Researcher: How does a minibinder cover a greasy helical surface bordered by charged side chains, while also fitting the polar strands and loops nearby? The target is an FHA domain-containing protein from Selenomonadaceae.

Target sequence: MGTAMALKGLRVVLEYGMLLWLIYFSVRLSHRMFAATREDLRAATRERRGPAERSGAALHVVAGDGIEGRRFAIGRELSIGRSEDNDVVLPDQFVSHHHVLIYRRENQYVAEDLGSRNHTYLNDNILTGRTYLHAGDVLRIGAVSLRFER

Starting binder: PHEFPEELGGDPSYDELERIGDRLERQIKEYARSASPFVAFQLEVVRNFVKAVMRLFRARRGRRGMRELARELLMEIAGEYAMLYLYEAAQ

Modeller: Its second and third helices lie against the hydrophobic surface, while its loops reach toward the polar region. All structures and binding effects here are inferred by computation, not observed. Each mutant is compared with the parent sequence, the best design so far.

Researcher: What do L56F and I77A do together?

Modeller: The mutant ranks far lower. Binder Phe56 gains packing against target Met33, but binder Val53 loses it. Ala77 only grazes target Phe25, whereas isoleucine covers Phe25 and Leu29. Lost hydrophobic contact is a plausible cause, though neither replacement is isolated.

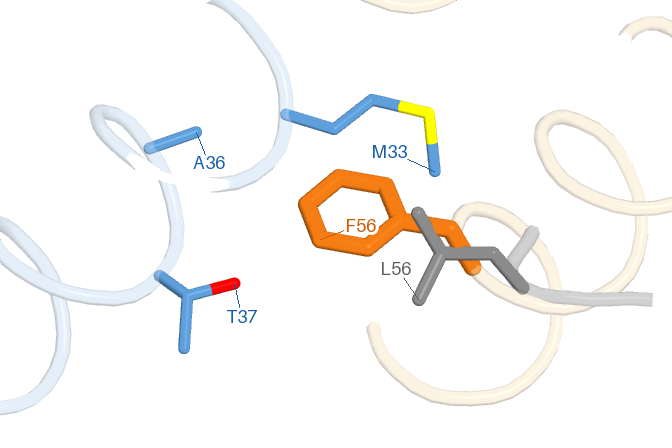
L56F beside target Met33, Ala36 and Thr37, with the old side chain gray, the new one orange and target residues blue. Here and below, any dashes link polar atoms that lie close in one sampled model; the discussion ignores those that don't recur across predictions.

Researcher: And E76V with M83R?

Modeller: Predicted binding is reduced. Valine lies against target Phe25 and Leu29 but cannot reproduce glutamate's salt bridges to Arg28 and Arg32. Binder Arg83 still touches target Trp21, as methionine does, so the lost charge pairing may matter more.

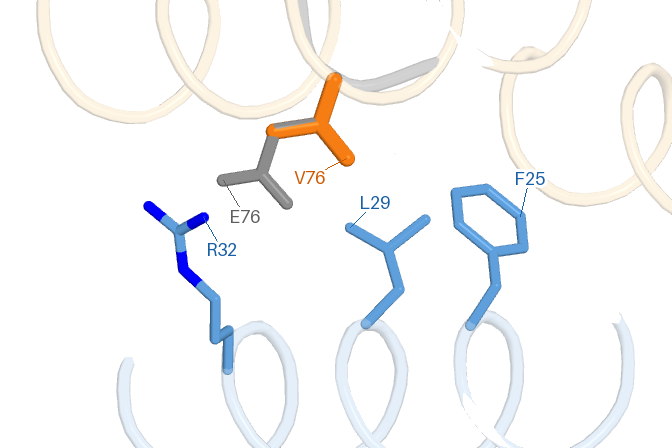
E76V near target Phe25, Leu29 and Arg32, with the old binder overlaid on the new pose.

Researcher: What about E16D and E80T?

Modeller: Predicted binding is essentially unchanged. The shorter Asp16 gives up a salt bridge to target Arg130. Thr80 preserves both glutamate's hydrogen bond to target Trp21 and its contact with Phe25, suggesting that a hydroxyl can serve there.

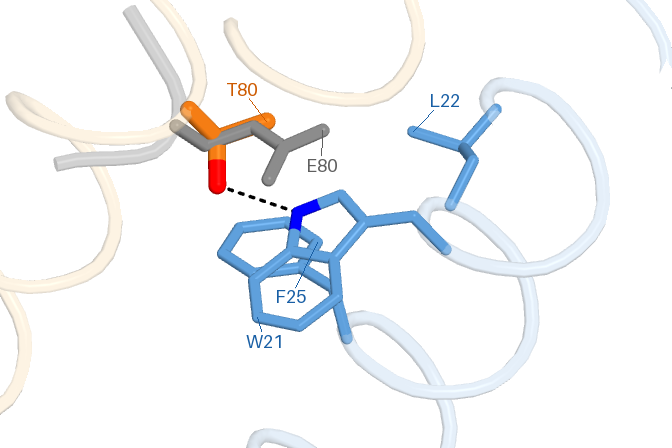
E80T with target Trp21, Leu22 and Phe25.

Researcher: How do S13F and V45Q fare?

Modeller: This pair ranks lower. Phe13 loses serine's contact with target Arg130, and the binder shifts. Gln45 still meets target Leu22, though a polar amide probably suits leucine less well. Either replacement could be responsible.

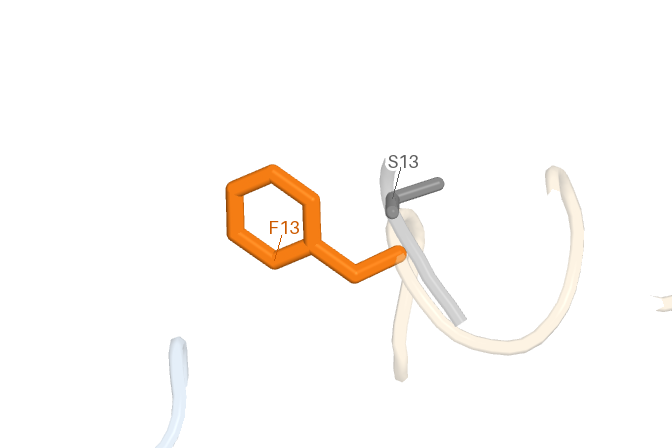
S13F, with the old binder overlaid on the new pose and no target residue near enough to draw.

Researcher: What happens with E80M alone?

Modeller: Predicted affinity decreases sharply. No reliable bound arrangement emerges, so the new contacts are unknown. Methionine is a poor hydrogen-bond partner, and the binder may need that bond to the ring NH of target Trp21.

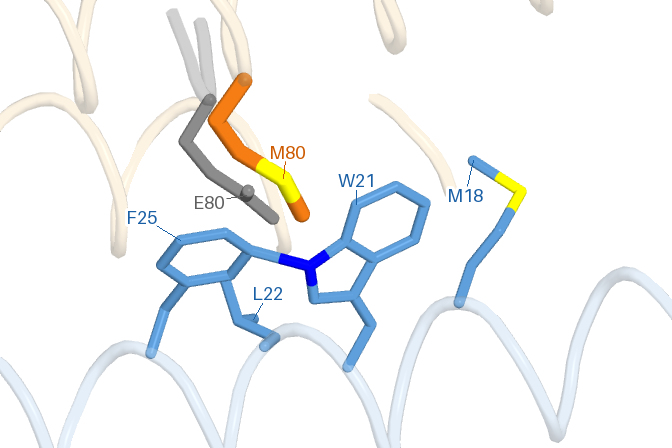
E80M with target Met18, Trp21, Leu22 and Phe25.

Researcher: And Y31F?

Modeller: It ranks about level with the parent sequence. Neither ring steadily touches the target, so the hydroxyl seems dispensable. Binder Asp11 loses its contacts with target Arg105 and Arg130 at no apparent cost.

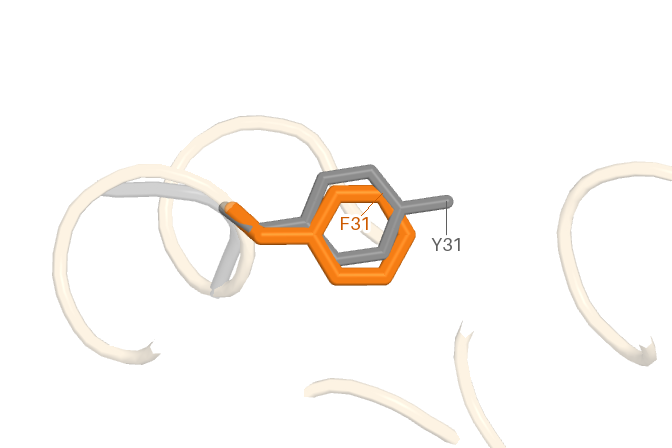
Y31F, with the old binder overlaid on the new pose and no target residue within drawing range.

Researcher: What comes of G62Y with E80V?

Modeller: Predicted binding is reduced. Tyr62 rests against target His98 and Leu114, which glycine hardly reaches. Val80 keeps contact with target Phe25 but cannot hydrogen-bond to Trp21. Despite the pairing, this fits the threonine and methionine results: binder position 80 appears to need a polar group.

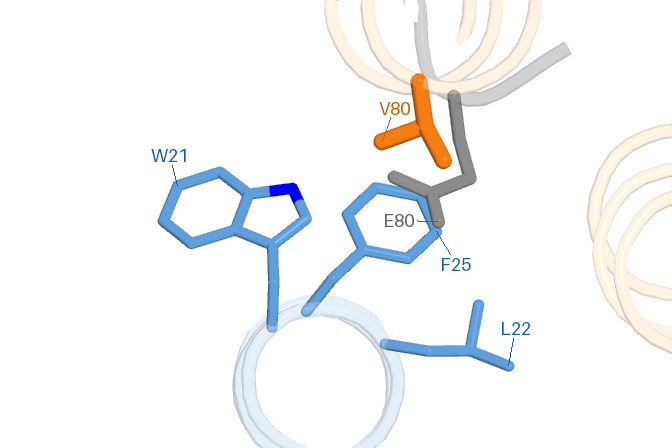
E80V beside target Trp21, Leu22 and Phe25.

Researcher: How about L69M and Y87Q?

Modeller: There is a large decrease in predicted affinity. Met69 retains leucine's contact with target Ala36. Tyr87 covers target Leu14 and Met18 and hydrogen-bonds to Glu15, whereas glutamine merely brushes Met18, making that replacement the likelier cause.

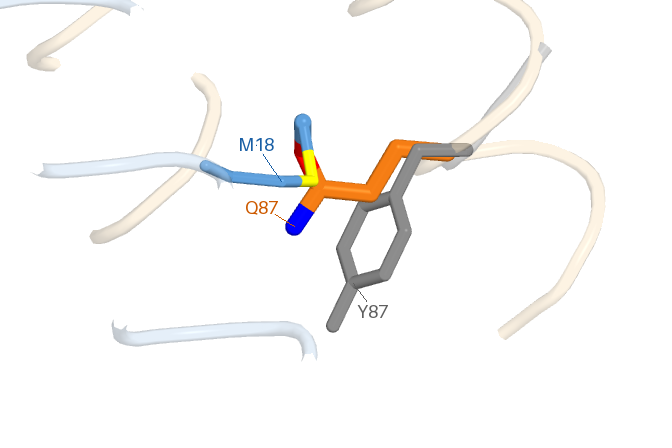
Y87Q near target Met18, with the old binder overlaid on the new pose.

Researcher: What does I28E do?

Modeller: It ranks lower. Neither side chain holds a target contact, yet the pose moves and binder Ile77 leaves target Phe25. The new charge might disturb packing between the binder's own helices, but direct contacts offer no explanation.

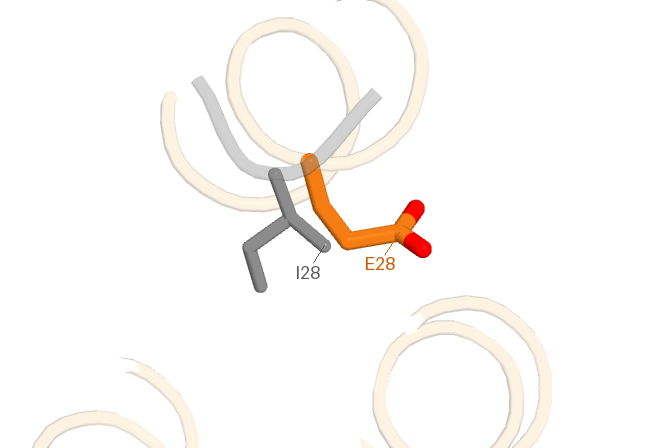
I28E, with no target residue close enough to show.

Researcher: And A52G with Y87L?

Modeller: Predicted affinity decreases. Gly52 nearly loses alanine's contact with target Met33, and glycine generally destabilizes helices. Leu87 still meets target Met18 but gives up Leu14 and the hydrogen bond to Glu15. Both replacements may contribute.

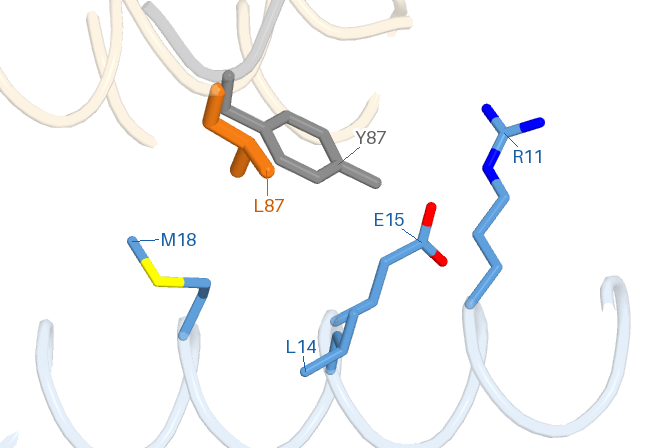
Y87L among target Arg11, Leu14, Glu15 and Met18.

Researcher: What does R67Y do?

Modeller: The mutant ranks higher and becomes the parent sequence. Arginine lies against target Tyr103, while tyrosine only skims Arg130, so the benefit seems indirect. Target Arg130 trades binder Ser13 and Glu16 for a salt bridge with Asp11 and a backbone hydrogen bond with Pro12. Binder Arg61 also reaches target Leu114.

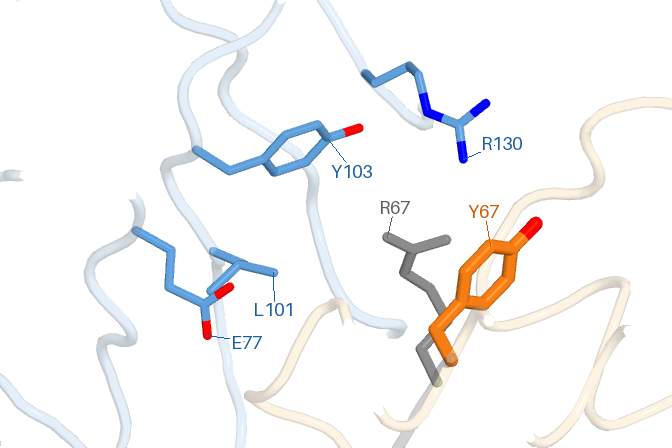
R67Y with target Glu77, Leu101, Tyr103 and Arg130.

Researcher: With Tyr67 carried forward, what about S13M?

Modeller: Predicted binding is reduced. Serine lightly touches target Glu112 and Arg130, whereas methionine grazes Gly115 in a shifted pose. Binder Asp11 loses its links to target Arg105 and Arg130, suggesting that serine helps position this loop.

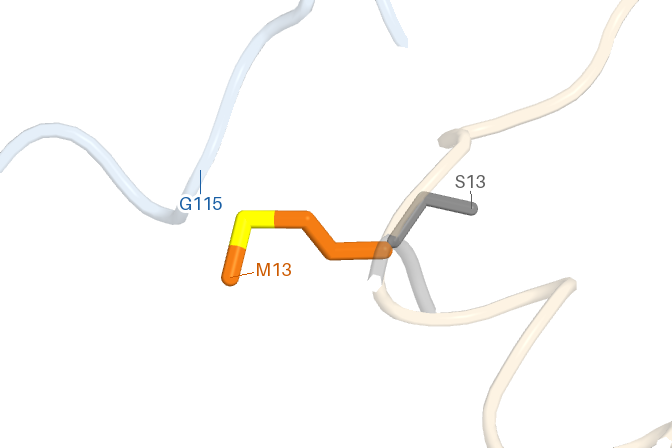
S13M near target Gly115, with the old binder overlaid on the new pose.

Researcher: And Y14D?

Modeller: That ranks lower. Tyrosine rests on target Glu112 and Leu114, while aspartate finds no lasting partner, and binder Asp11 loses its salt bridges. A short acid probably covers too little surface and may be repelled by target Glu112.

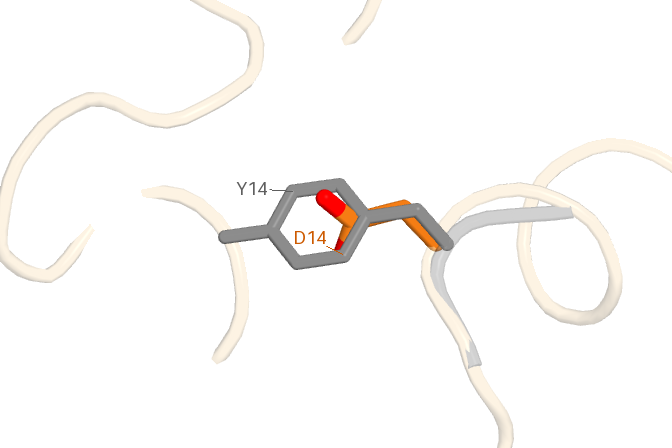
Y14D, with the old binder overlaid on the new pose and no target residue near enough to show.

Researcher: How do S13D and G62R fare?

Modeller: Predicted affinity decreases. Unlike glycine, Arg62 packs against target Ser79 and pairs with Asp87. However, Asp13 has no stable contact, the pose moves, and binder Asp11 again loses its links. Every mutant replacing binder Ser13 shifts, which casts suspicion on S13D.

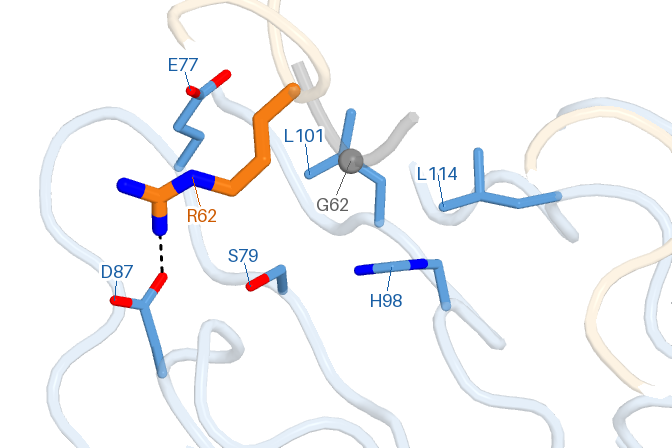
G62R among target Glu77, Ser79, Asp87, His98, Leu101 and Leu114.

Researcher: What happens with P12L?

Modeller: It ranks lower than the parent sequence. The backbone hydrogen bond to target Arg130 survives, so contacts do not explain the result. Proline's rigidity may help hold the binder loop in shape.

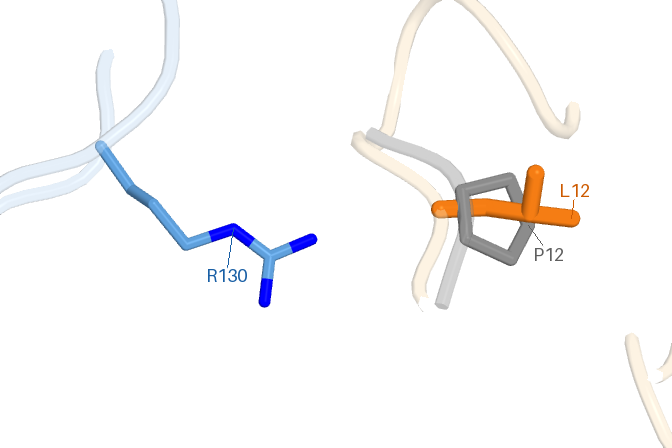
P12L beside target Arg130.

Researcher: What about G62H with Q91W?

Modeller: Predicted binding is improved, and both replacements are kept. Where glycine makes only glancing contact, His62 nestles against target Ser79, Asp85 and His98, hydrogen-bonding to His98 and the Asp85 backbone. Trp91 exchanges glutamine's hydrogen bond to target Arg11 for packing against Arg11 and Leu14. Either or both could supply the gain.

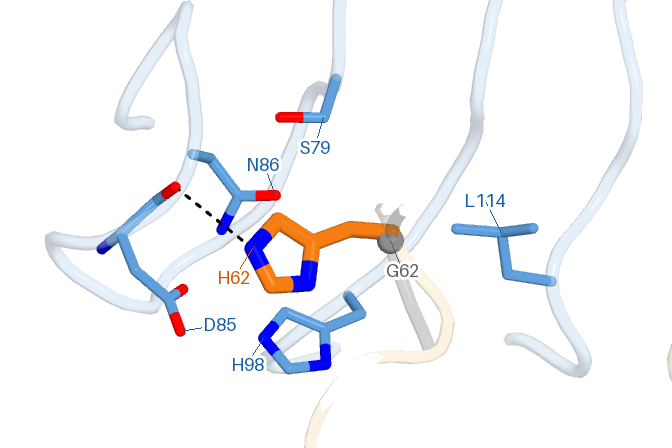
G62H with target Ser79, Asp85, Asn86, His98 and Leu114.

Researcher: Which design is best overall?

Modeller: The one carrying R67Y, G62H and Q91W. It ranks higher than the start, and its interface is confidently predicted.

Final sequence: PHEFPEELGGDPSYDELERIGDRLERQIKEYARSASPFVAFQLEVVRNFVKAVMRLFRARRHRRGMYELARELLMEIAGEYAMLYLYEAAW

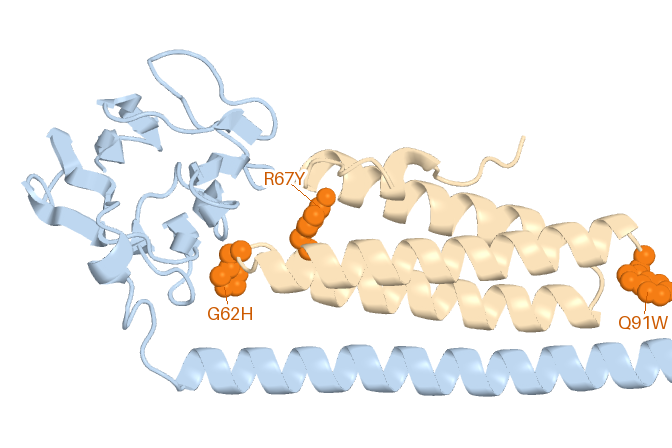
The final complex, with the target pale blue, the binder pale orange and the side chains from R67Y, G62H and Q91W as orange spheres.

Researcher: What does this target want from a binder?

Modeller: The predictions favor a hydrophobic face with well-placed polar partners. Binder Phe38, Val45, Phe49, Ala52, Val53, Leu56 and Ile77 cover the target's helical surface from Met18 to Met33. Alongside them, the favored binder has an acid at 76 for target Arg28 and Arg32, a hydrogen-bonding glutamate or threonine at 80 for target Trp21, and tyrosine at 87 for target Glu15 and Met18.

Near the target's strands, the predictions favor keeping binder Pro12, Ser13 and Tyr14, with tyrosine at 67. Histidine at 62 and tryptophan at 91 are supported only as a pair. The predictions argue against a nonpolar residue at 80, an acid at 14 or 28 and, less certainly because those replacements come in pairs, smaller side chains at 52, 77 and 87.